# Editing a minibinder against a four helix bundle protein

The target is a four helix bundle protein from Planctomycetota.

Target sequence: MAAEMFRFSAQPVFRGKGDLANQLQRATLSISNNIAEGFERGTTKELITFLYYARGSAGEVRSMLAVMELMPEFEAIRPQIQIFKKSVESITRQIRGWAQSLQDSNIKGQRYLTEQSRATEAQEKSQQAFLEKLEKMARKSRGL

Starting binder sequence: GDDDDDDDVVEAIIELLEFLFVNTSWLLRLIQKRDNGEYTEEDARSPEGISLERFIEVLRALQEALDRGDLEAMVEIVREALRSR

Structure prediction before any mutation:
């Protein structure tokens, strides 16, 4: 009883687990929201921008998880914290690699489109239909 | 009493983060496959069976619950999404 209250009150950097939970949830949700927002944008430059926002949020999540990993209060879930750190690092690497690919593609866009012109008509229609479906769903979410 | 409240908050964090990381990783892969022209019908659902449309709906609902501080709503949103594919 007293030890639990003492540990809980001895963490002034985090005013309580509820406050930490809110900050972590906000940063983690921001990763997903920025990626989805970037997907809804109409230009590659805007997509790259939102991917960098998502990477920033991922950095915040990673920092919070690193602090939690060192806190005695979270020892019981330390293995799960370590799994989450690996997950956010993987997401960061994917964002970084994809943003780099988009930057390279944006510079060489016309040449890249020429190579894709060899795709079959059925494949191109399927790709276009898929992209239109994604964009329509994203616009419906924004319209609500 | 008080330990139960702390454990509930921690459990909610775990459930939420696990959901978001799995489905966000899938979303990144989906976009990359579209860019490479390699996407398939199988890619239309996350490893947990959730469609892109459903995931976007869930993200919106989670943001609304977070803005009002309703942790129980956030947990239920995640659990319902996993029950209804």
């Amino acid at each position: 009883m007293a030890a639990e209250m003492f540990r809980f009150s001895a963490q002034p950097v985090f005013r309580g687990k509820g406050d930490l939970a809110n900050q972590l949830q906000r940063a983690t949700l921001s990763i997903s929201n920025n990626i989805a927002e970037g997907f809804e944008r109409g230009t590659t430059k805007e997509l790259i921008t939102f991917l960098y926002y998502a990477r920033g949020s991922a950095g915040e999540v990673r920092s919070m998880l690193a602090v939690m990993e060192l806190m005695p209060e979270f020892e019981a879930i330390r293995p799960q914290i370590q799994i989450f750190k690996k997950s956010v690092e993987s997401i960061t690497r994917q964002i970084r690699g994809w943003a780099q690919s988009l930057q390279d593609s944006n510079i060489k866009g016309q040449r890249y489109l020429t190579e894709q012109s060899r795709a079959t008509e059925a494949q191109e229609k399927s790709q276009q239909a898929f992209l239109e479906k994604l964009e329509k769903m994203a616009r419906k979410s924004r319209g609500l | 009493g008080d330990d139960d409240d702390d454990d509930d908050v921690v459990e909610a964090i775990i459930e939420l983060l696990e959901f978001l990381f799995v489905n966000t990783s899938w979303l990144l892969r989906l976009i990359q496959k579209r860019d490479n022209g390699e996407y398939t019908e199988e890619d239309a659902r996350s490893p947990e069976g959730i469609s892109l449309e459903r995931f976007i709906e869930v993200l919106r609902a989670l943001q609304e619950a977070l803005d009002r501080g309703d942790l129980e709503a956030m947990v239920e949103i995640v659990r319902e999404a996993l029950r209804s594919r």

All structures and binding effects here are computed predictions, not experimental measurements.

Candidate 1. I31L+L62R is much less likely to bind, by the model, than the starting design, which serves as the reference. Binder I31, on helix 1, rests against target F39 and W98, while binder L62, on helix 2, meets target L29. The edited binder cannot be placed reliably, so its contacts are unknown. Putting a charge beside L29 is one plausible cost.

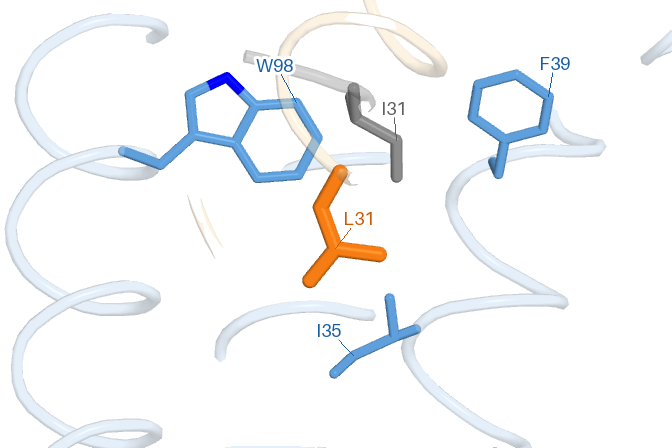
I31L, laid onto the reference pose near target I35, F39 and W98, with the old side chain gray, the new one orange and target residues blue. The close-ups each come from a single predicted structure, whose polar contacts are dashed; the text goes by what most predictions agree on, which may be fewer bonds.

Candidate 2. With L17F+L66I, predicted affinity decreases sharply. Binder L17 lies against target L24, T28 and F84, and the phenylalanine gives up T28. Isoleucine at binder position 66 keeps target Q25 and R26, adding L29 and a backbone hydrogen bond to R26. The binder shifts, gaining contacts around target F39 and L47 while losing others at I77, F84 and V88, which suggests that the new shapes unseat part of helix 1.

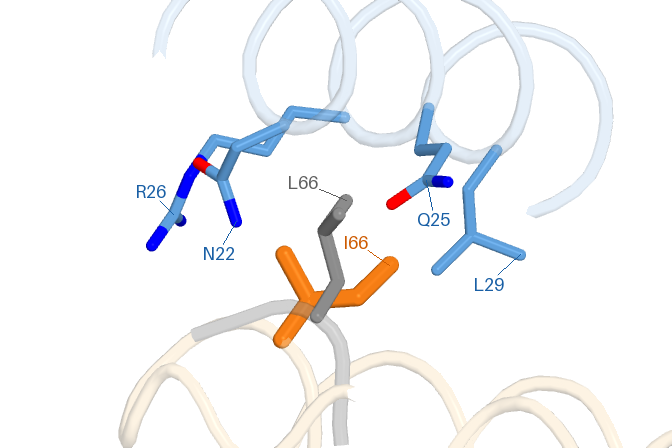
L66I beside target N22, Q25, R26 and L29, with the old binder laid onto the new pose.

Candidate 3. L17W+I31F is predicted to be deleterious. The tryptophan trades target T28 for L65 and M68, and the phenylalanine adds target I35 and A36 to the existing F39 and W98 contacts. The pose moves here too. These larger rings reach more of the target, but making room for them may compromise the overall fit.

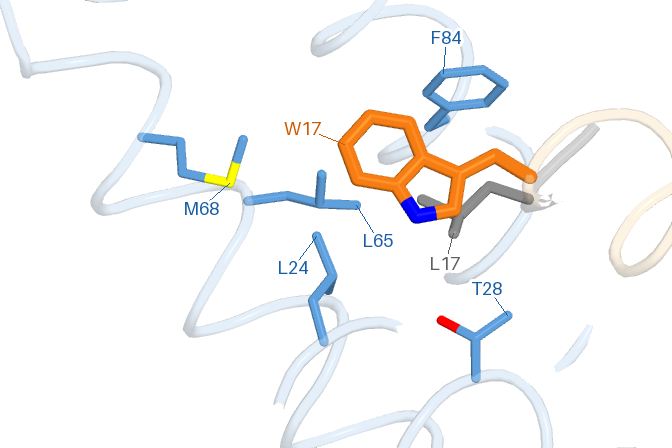
L17W among target L24, T28, L65, M68 and F84.

Candidate 4. Q32R+L59I is far inferior by the score. The arginine leans on target W98, as the glutamine does. Binder L59 touches target S32, and isoleucine extends this to L29 and N33, while binder E53 gains a salt bridge to target R142. These apparent gains do not explain the result.

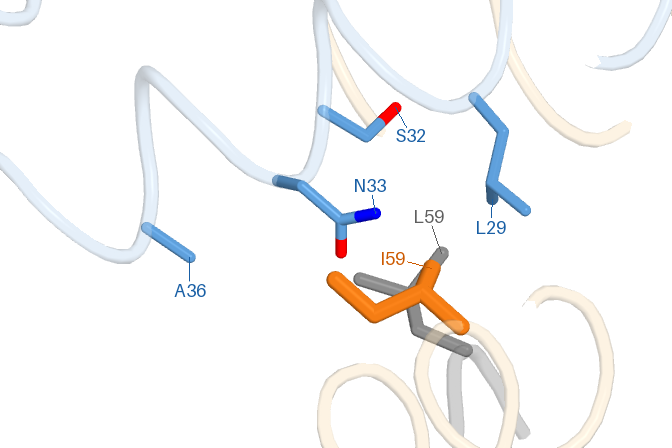
L59I next to target L29, S32, N33 and A36.

Candidate 5. L20D+L30I is predicted to be strongly deleterious. In the reference, binder L20 covers target T28 and L29, and binder L30 meets target F130. The model finds no dependable arrangement for the variant. Aspartate is a likely culprit, since burying a charge without a partner is costly, though the edits are not tested separately.

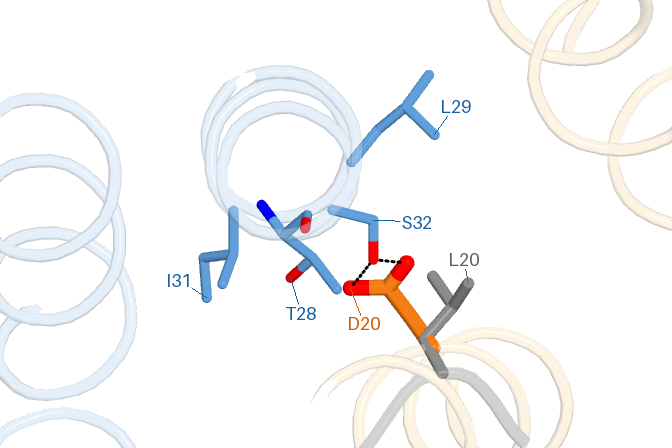
L20D with target T28, L29, I31 and S32.

Candidate 6. Predicted affinity decreases steeply for G37F+L59Q. Binder G37 sits in a loop with no lasting target contact, and phenylalanine there only grazes target S126. The glutamine replaces leucine's packing with hydrogen bonds to target S32 and N33, but binder T24 loses its own bond to S32. A new polar group may thus compete with an existing one.

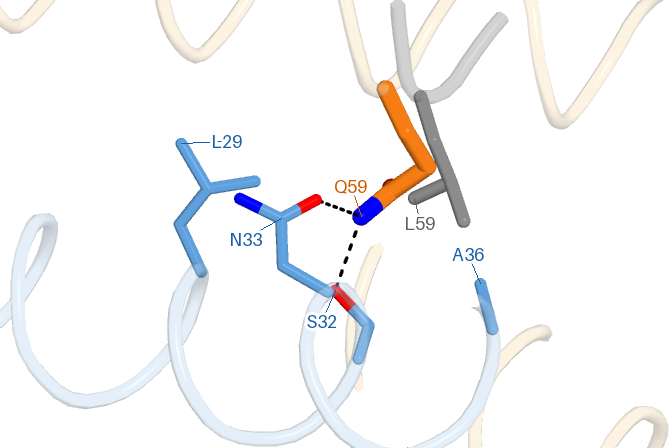
L59Q facing target L29, S32, N33 and A36.

Candidate 7. I31M+Q32R is more likely to bind, by the model, and becomes the reference, so both edits carry forward. The methionine retains target F39 and W98 and also reaches I35, while the arginine preserves the contact with W98. Elsewhere, binder D6, T24 and F55 pick up target Q11, I91 and S32, respectively, and binder I14 eases away from target Q80. Flexible, unbranched methionine may follow this hydrophobic surface better than isoleucine, but its contribution cannot be separated from the arginine's.

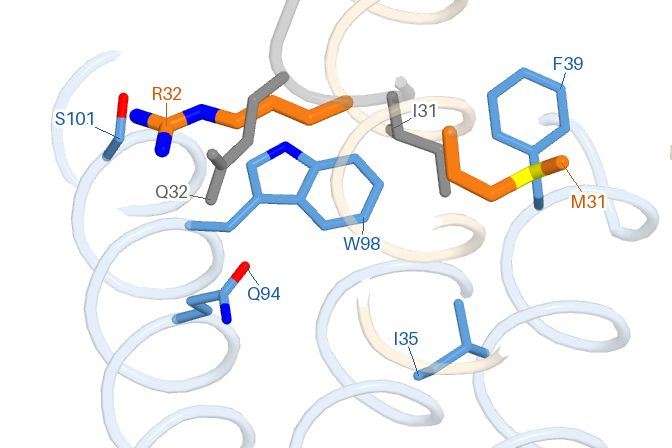
I31M+Q32R near target I35, F39, Q94, W98 and S101.

Candidate 8. D3V+T24F is far inferior to the new reference by the score. Binder D3, in a loop, only brushes target Q11, whereas binder T24 hydrogen bonds to target S32 and nestles against I91. No trustworthy pose emerges for the variant. Phenylalanine cannot make threonine's side-chain hydrogen bond and may be too large for this central site.

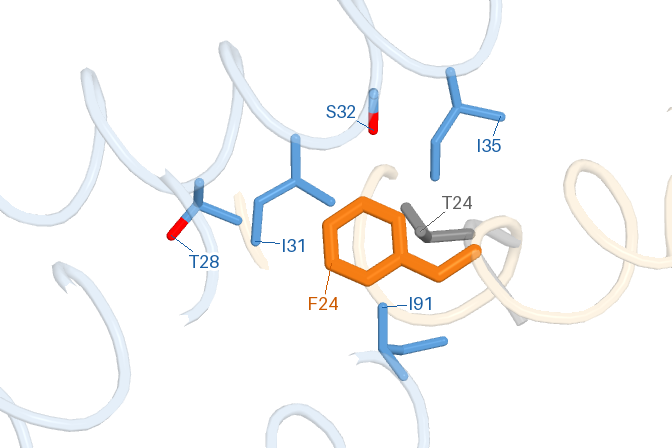
T24F amid target T28, I31, S32, I35 and I91.

Candidate 9. M31L+L62T brings a large decrease in predicted affinity. Leucine holds on to target F39 and W98 but lacks methionine's reach to I35. Threonine still touches target L29, though it offers less hydrophobic surface than the leucine it replaces. Either edit could loosen the packing, and contacts with target Q11 and V61 are lost elsewhere.

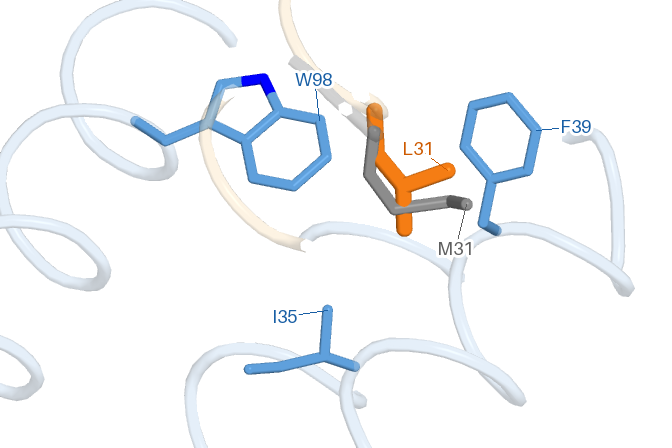
M31L beside target I35, F39 and W98.

Candidate 10. By the model, D2N+L28Y is much less likely to bind. Binder D2 has no regular partner on the target, but binder L28 is surrounded by target I35, I91, Q94, I95 and W98. The variant's placement is too uncertain to interpret. Tyrosine's bulk and hydroxyl probably suit this largely hydrophobic pocket poorly.

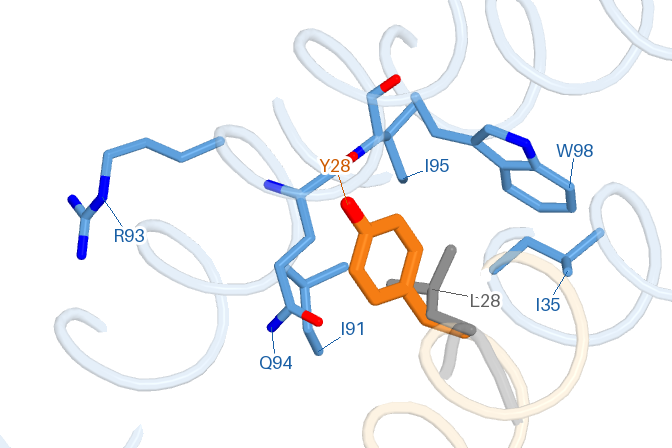
L28Y, laid onto the reference pose, with target I35, I91, Q94, I95 and W98.

Candidate 11. L59G+L66I is predicted to be highly deleterious. Glycine gives up leucine's contact with target S32 and merely skims L29 and N33, and the hydrogen bond from binder T24 to S32 disappears. The isoleucine keeps target Q25, R26 and L29, adding backbone hydrogen bonds to N22 and R26. Those additions may be outweighed by the gap glycine leaves and its tendency to destabilize helices.

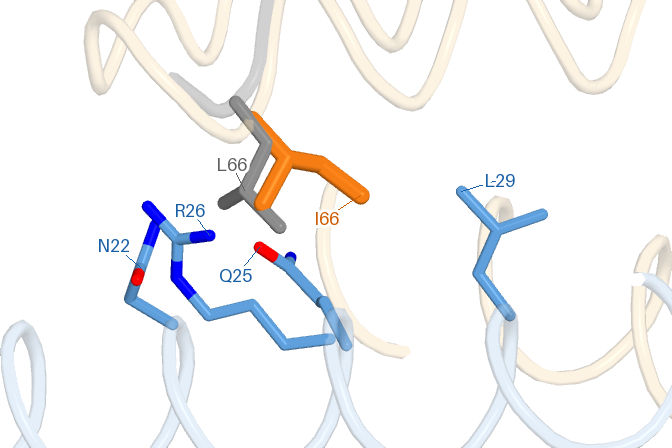
L66I alongside target N22, Q25, R26 and L29.

Candidate 12. For D6A+F55M, predicted affinity decreases greatly. Binder D6 touches target Q11 and forms a salt bridge with R15, while binder F55 sits against target S32. The model does not settle on a convincing complex after the edits. Alanine removes the charge and methionine replaces a rigid ring, and either loss might matter.

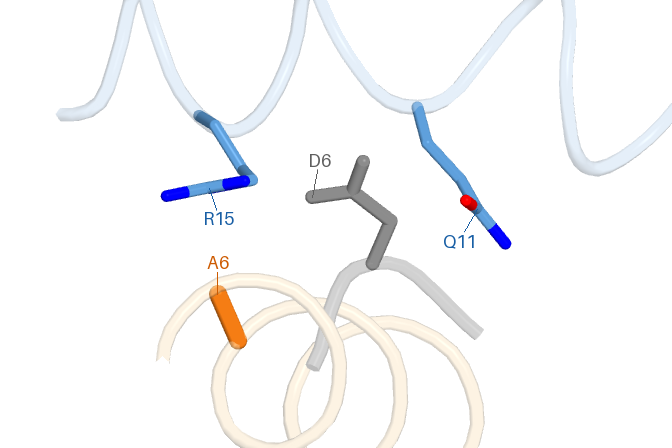
D6A, laid onto the reference pose, near target Q11 and R15.

Candidate 13. I13V+L66A is inferior by the score. The pose shifts, and binder position 13 moves from target F14 to A21. Alanine keeps target R26 and makes backbone hydrogen bonds to N22 and R26, but loses leucine's contacts with Q25 and L29. Trimming both side chains seems to sacrifice useful packing, despite new contacts elsewhere with target Q80 and I31.

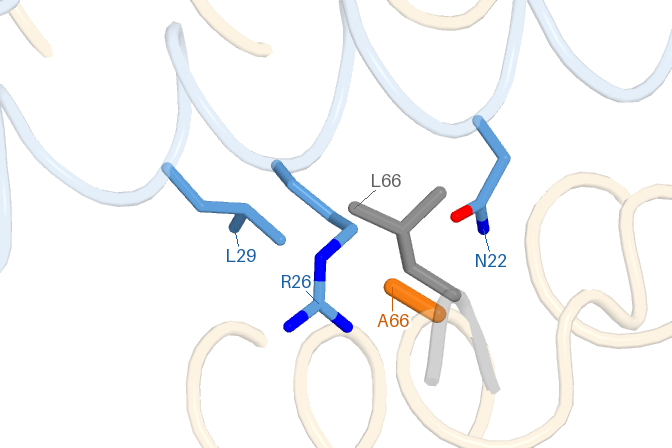
L66A by target N22, R26 and L29, with the old binder laid onto the new pose.

Candidate 14. L28F+D35N is far less likely to bind, according to the model. Asparagine touches target W98 just as aspartate does. Phenylalanine retains most of leucine's pocket but loses target I91, as does binder T24. Although binder M31 gains target L47 and L51, the result suggests, along with the earlier tyrosine, that rings fit poorly at binder position 28.

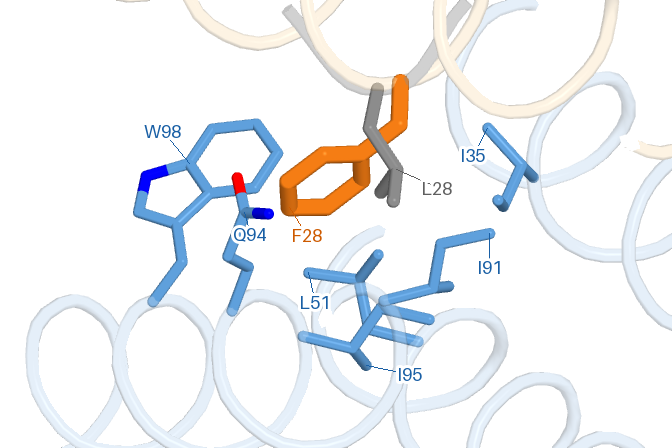
L28F among target I35, L51, I91, Q94, I95 and W98.

Candidate 15. T24H+L59H is predicted to be severely deleterious. Binder H24 keeps threonine's links to target S32 and I91, adds packing with T28 and I31, and hydrogen bonds to the T28 backbone. Binder H59 meets target L29 as well as S32. However, the pose changes, separating binder F21 from target T28 and breaking the bond between binder Q63 and target N33. The histidines may crowd the middle of the interface.

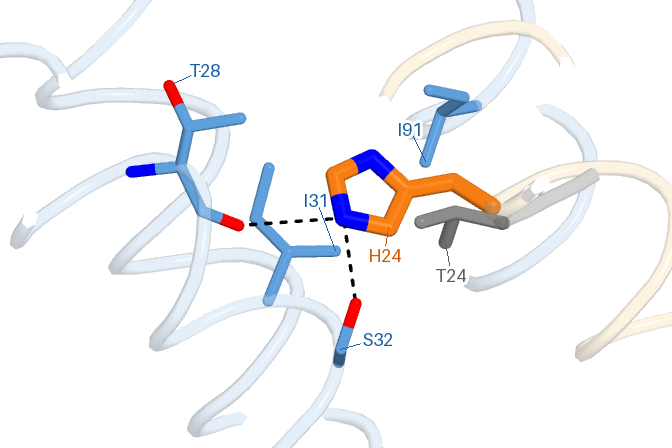
T24H with target T28, I31, S32 and I91, the old binder laid onto the new pose.

Candidate 16. V10Q+I14W is markedly inferior by the score. Binder V10 rests on target F14, whereas glutamine makes only glancing contact with S9 and Q11. Tryptophan turns isoleucine's light touch on target I77 and F84 into firmer packing, but binder M31 loses target I35 and binder L66 loses target Q25. Giving up the hydrophobic contact with F14 may be part of the cost.

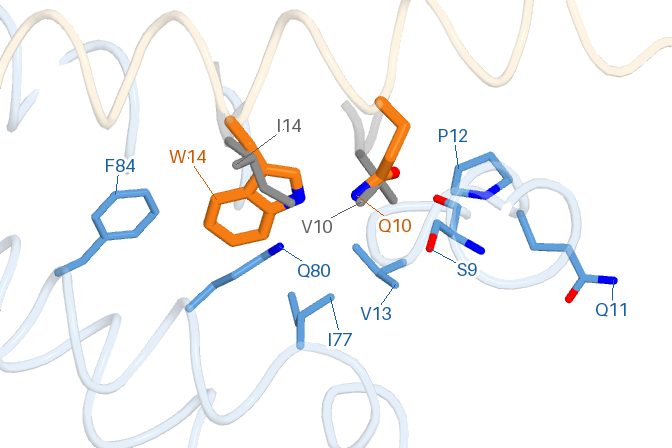
V10Q+I14W near target S9, Q11, I77, Q80 and F84.

Candidate 17. Predicted affinity decreases substantially with I14L+L16A. Leucine at binder position 14 settles against target F84, which isoleucine only brushes. Alanine loses the contact that binder L16 makes with target Q25, and binder D6 slips off target Q11. Even a polar residue such as Q25 offers a packing surface, and uncovering it could contribute to the decline.

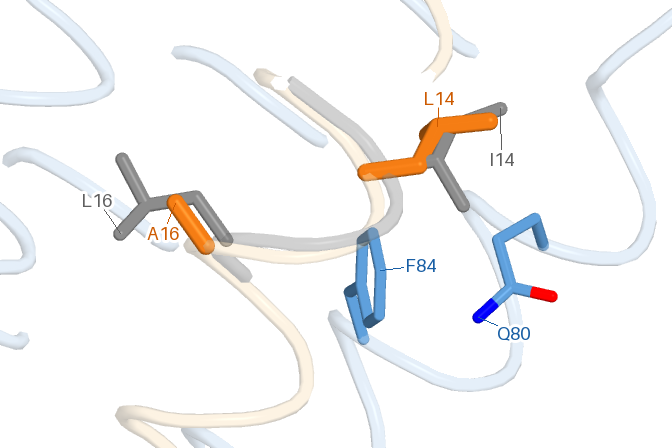
I14L+L16A with target Q80 and F84, the old binder laid onto the new pose.

Candidate 18. E57A+L66Y is predicted to be beneficial and becomes the reference. Binder position 57 has no persistent target contact before or after. Tyrosine preserves leucine's contacts with target Q25, R26 and L29 and adds both packing and a hydrogen bond at N22. Binder E18 also gains a hydrogen bond to target Q80, while binder F21 and F55 lose target V61 and S32, respectively. A ring tipped with a hydroxyl plausibly suits this partly polar patch, though alanine may also help by stabilizing helix 2.

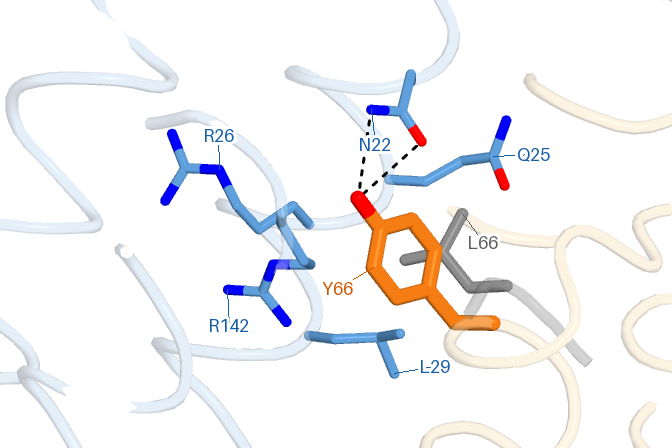
L66Y beside target N22, Q25, R26, L29 and R142.

The best design overall is candidate 18, which carries I31M+Q32R+E57A+L66Y. Its interface is modelled with confidence, and its predicted affinity is far higher than that of the starting design.

Final binder sequence: GDDDDDDDVVEAIIELLEFLFVNTSWLLRLMRKRDNGEYTEEDARSPEGISLERFIAVLRALQEAYDRGDLEAMVEIVREALRSR

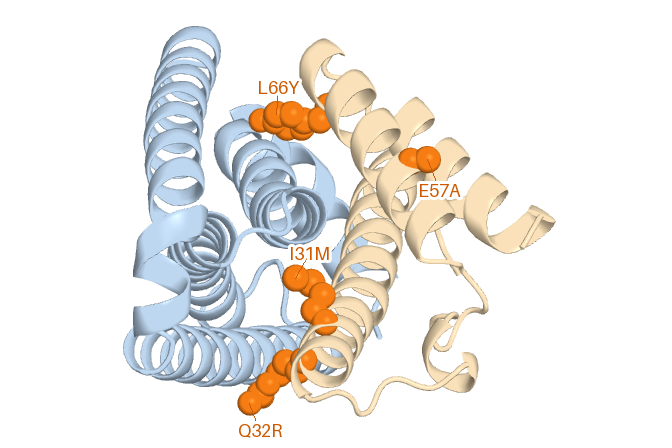
The final complex, with the target pale blue, the binder pale orange and the side chains that differ from the start as orange spheres.

The predictions favor a binder whose first helix lays a hydrophobic stripe along the target. Binder V10 and I14 cover the area around target F14, I77 and F84, while binder L16, L17, L20 and F21 span target L24, Q25, T28, L29, F84 and I91. Leucine appears to suit binder position 28, in the pocket between target I35, I91 and W98. Nearby, the preferred pairing is flexible methionine at binder position 31, against target I35, F39 and W98, with arginine at 32.

At the center, the model favors a small hydrogen-bonding residue, binder T24, facing target S32. Helix 2 supports it with leucines at 59 and 62 and with Q63, which bonds to target N33. Tyrosine at binder position 66, favored together with alanine at 57, supplies both packing and a hydrogen bond at target N22.

Because the edits come in pairs, the warnings are inferences. The predictions argue against aromatic rings at binder positions 17, 24 and 28, polar or charged replacements at 10, 20 and 62, trimming 16 or 66 to alanine, and any of the tested substitutes for L59. They favor extending the interface while keeping its central packing and hydrogen bonds intact, since extra contacts alone often accompany a lower predicted affinity.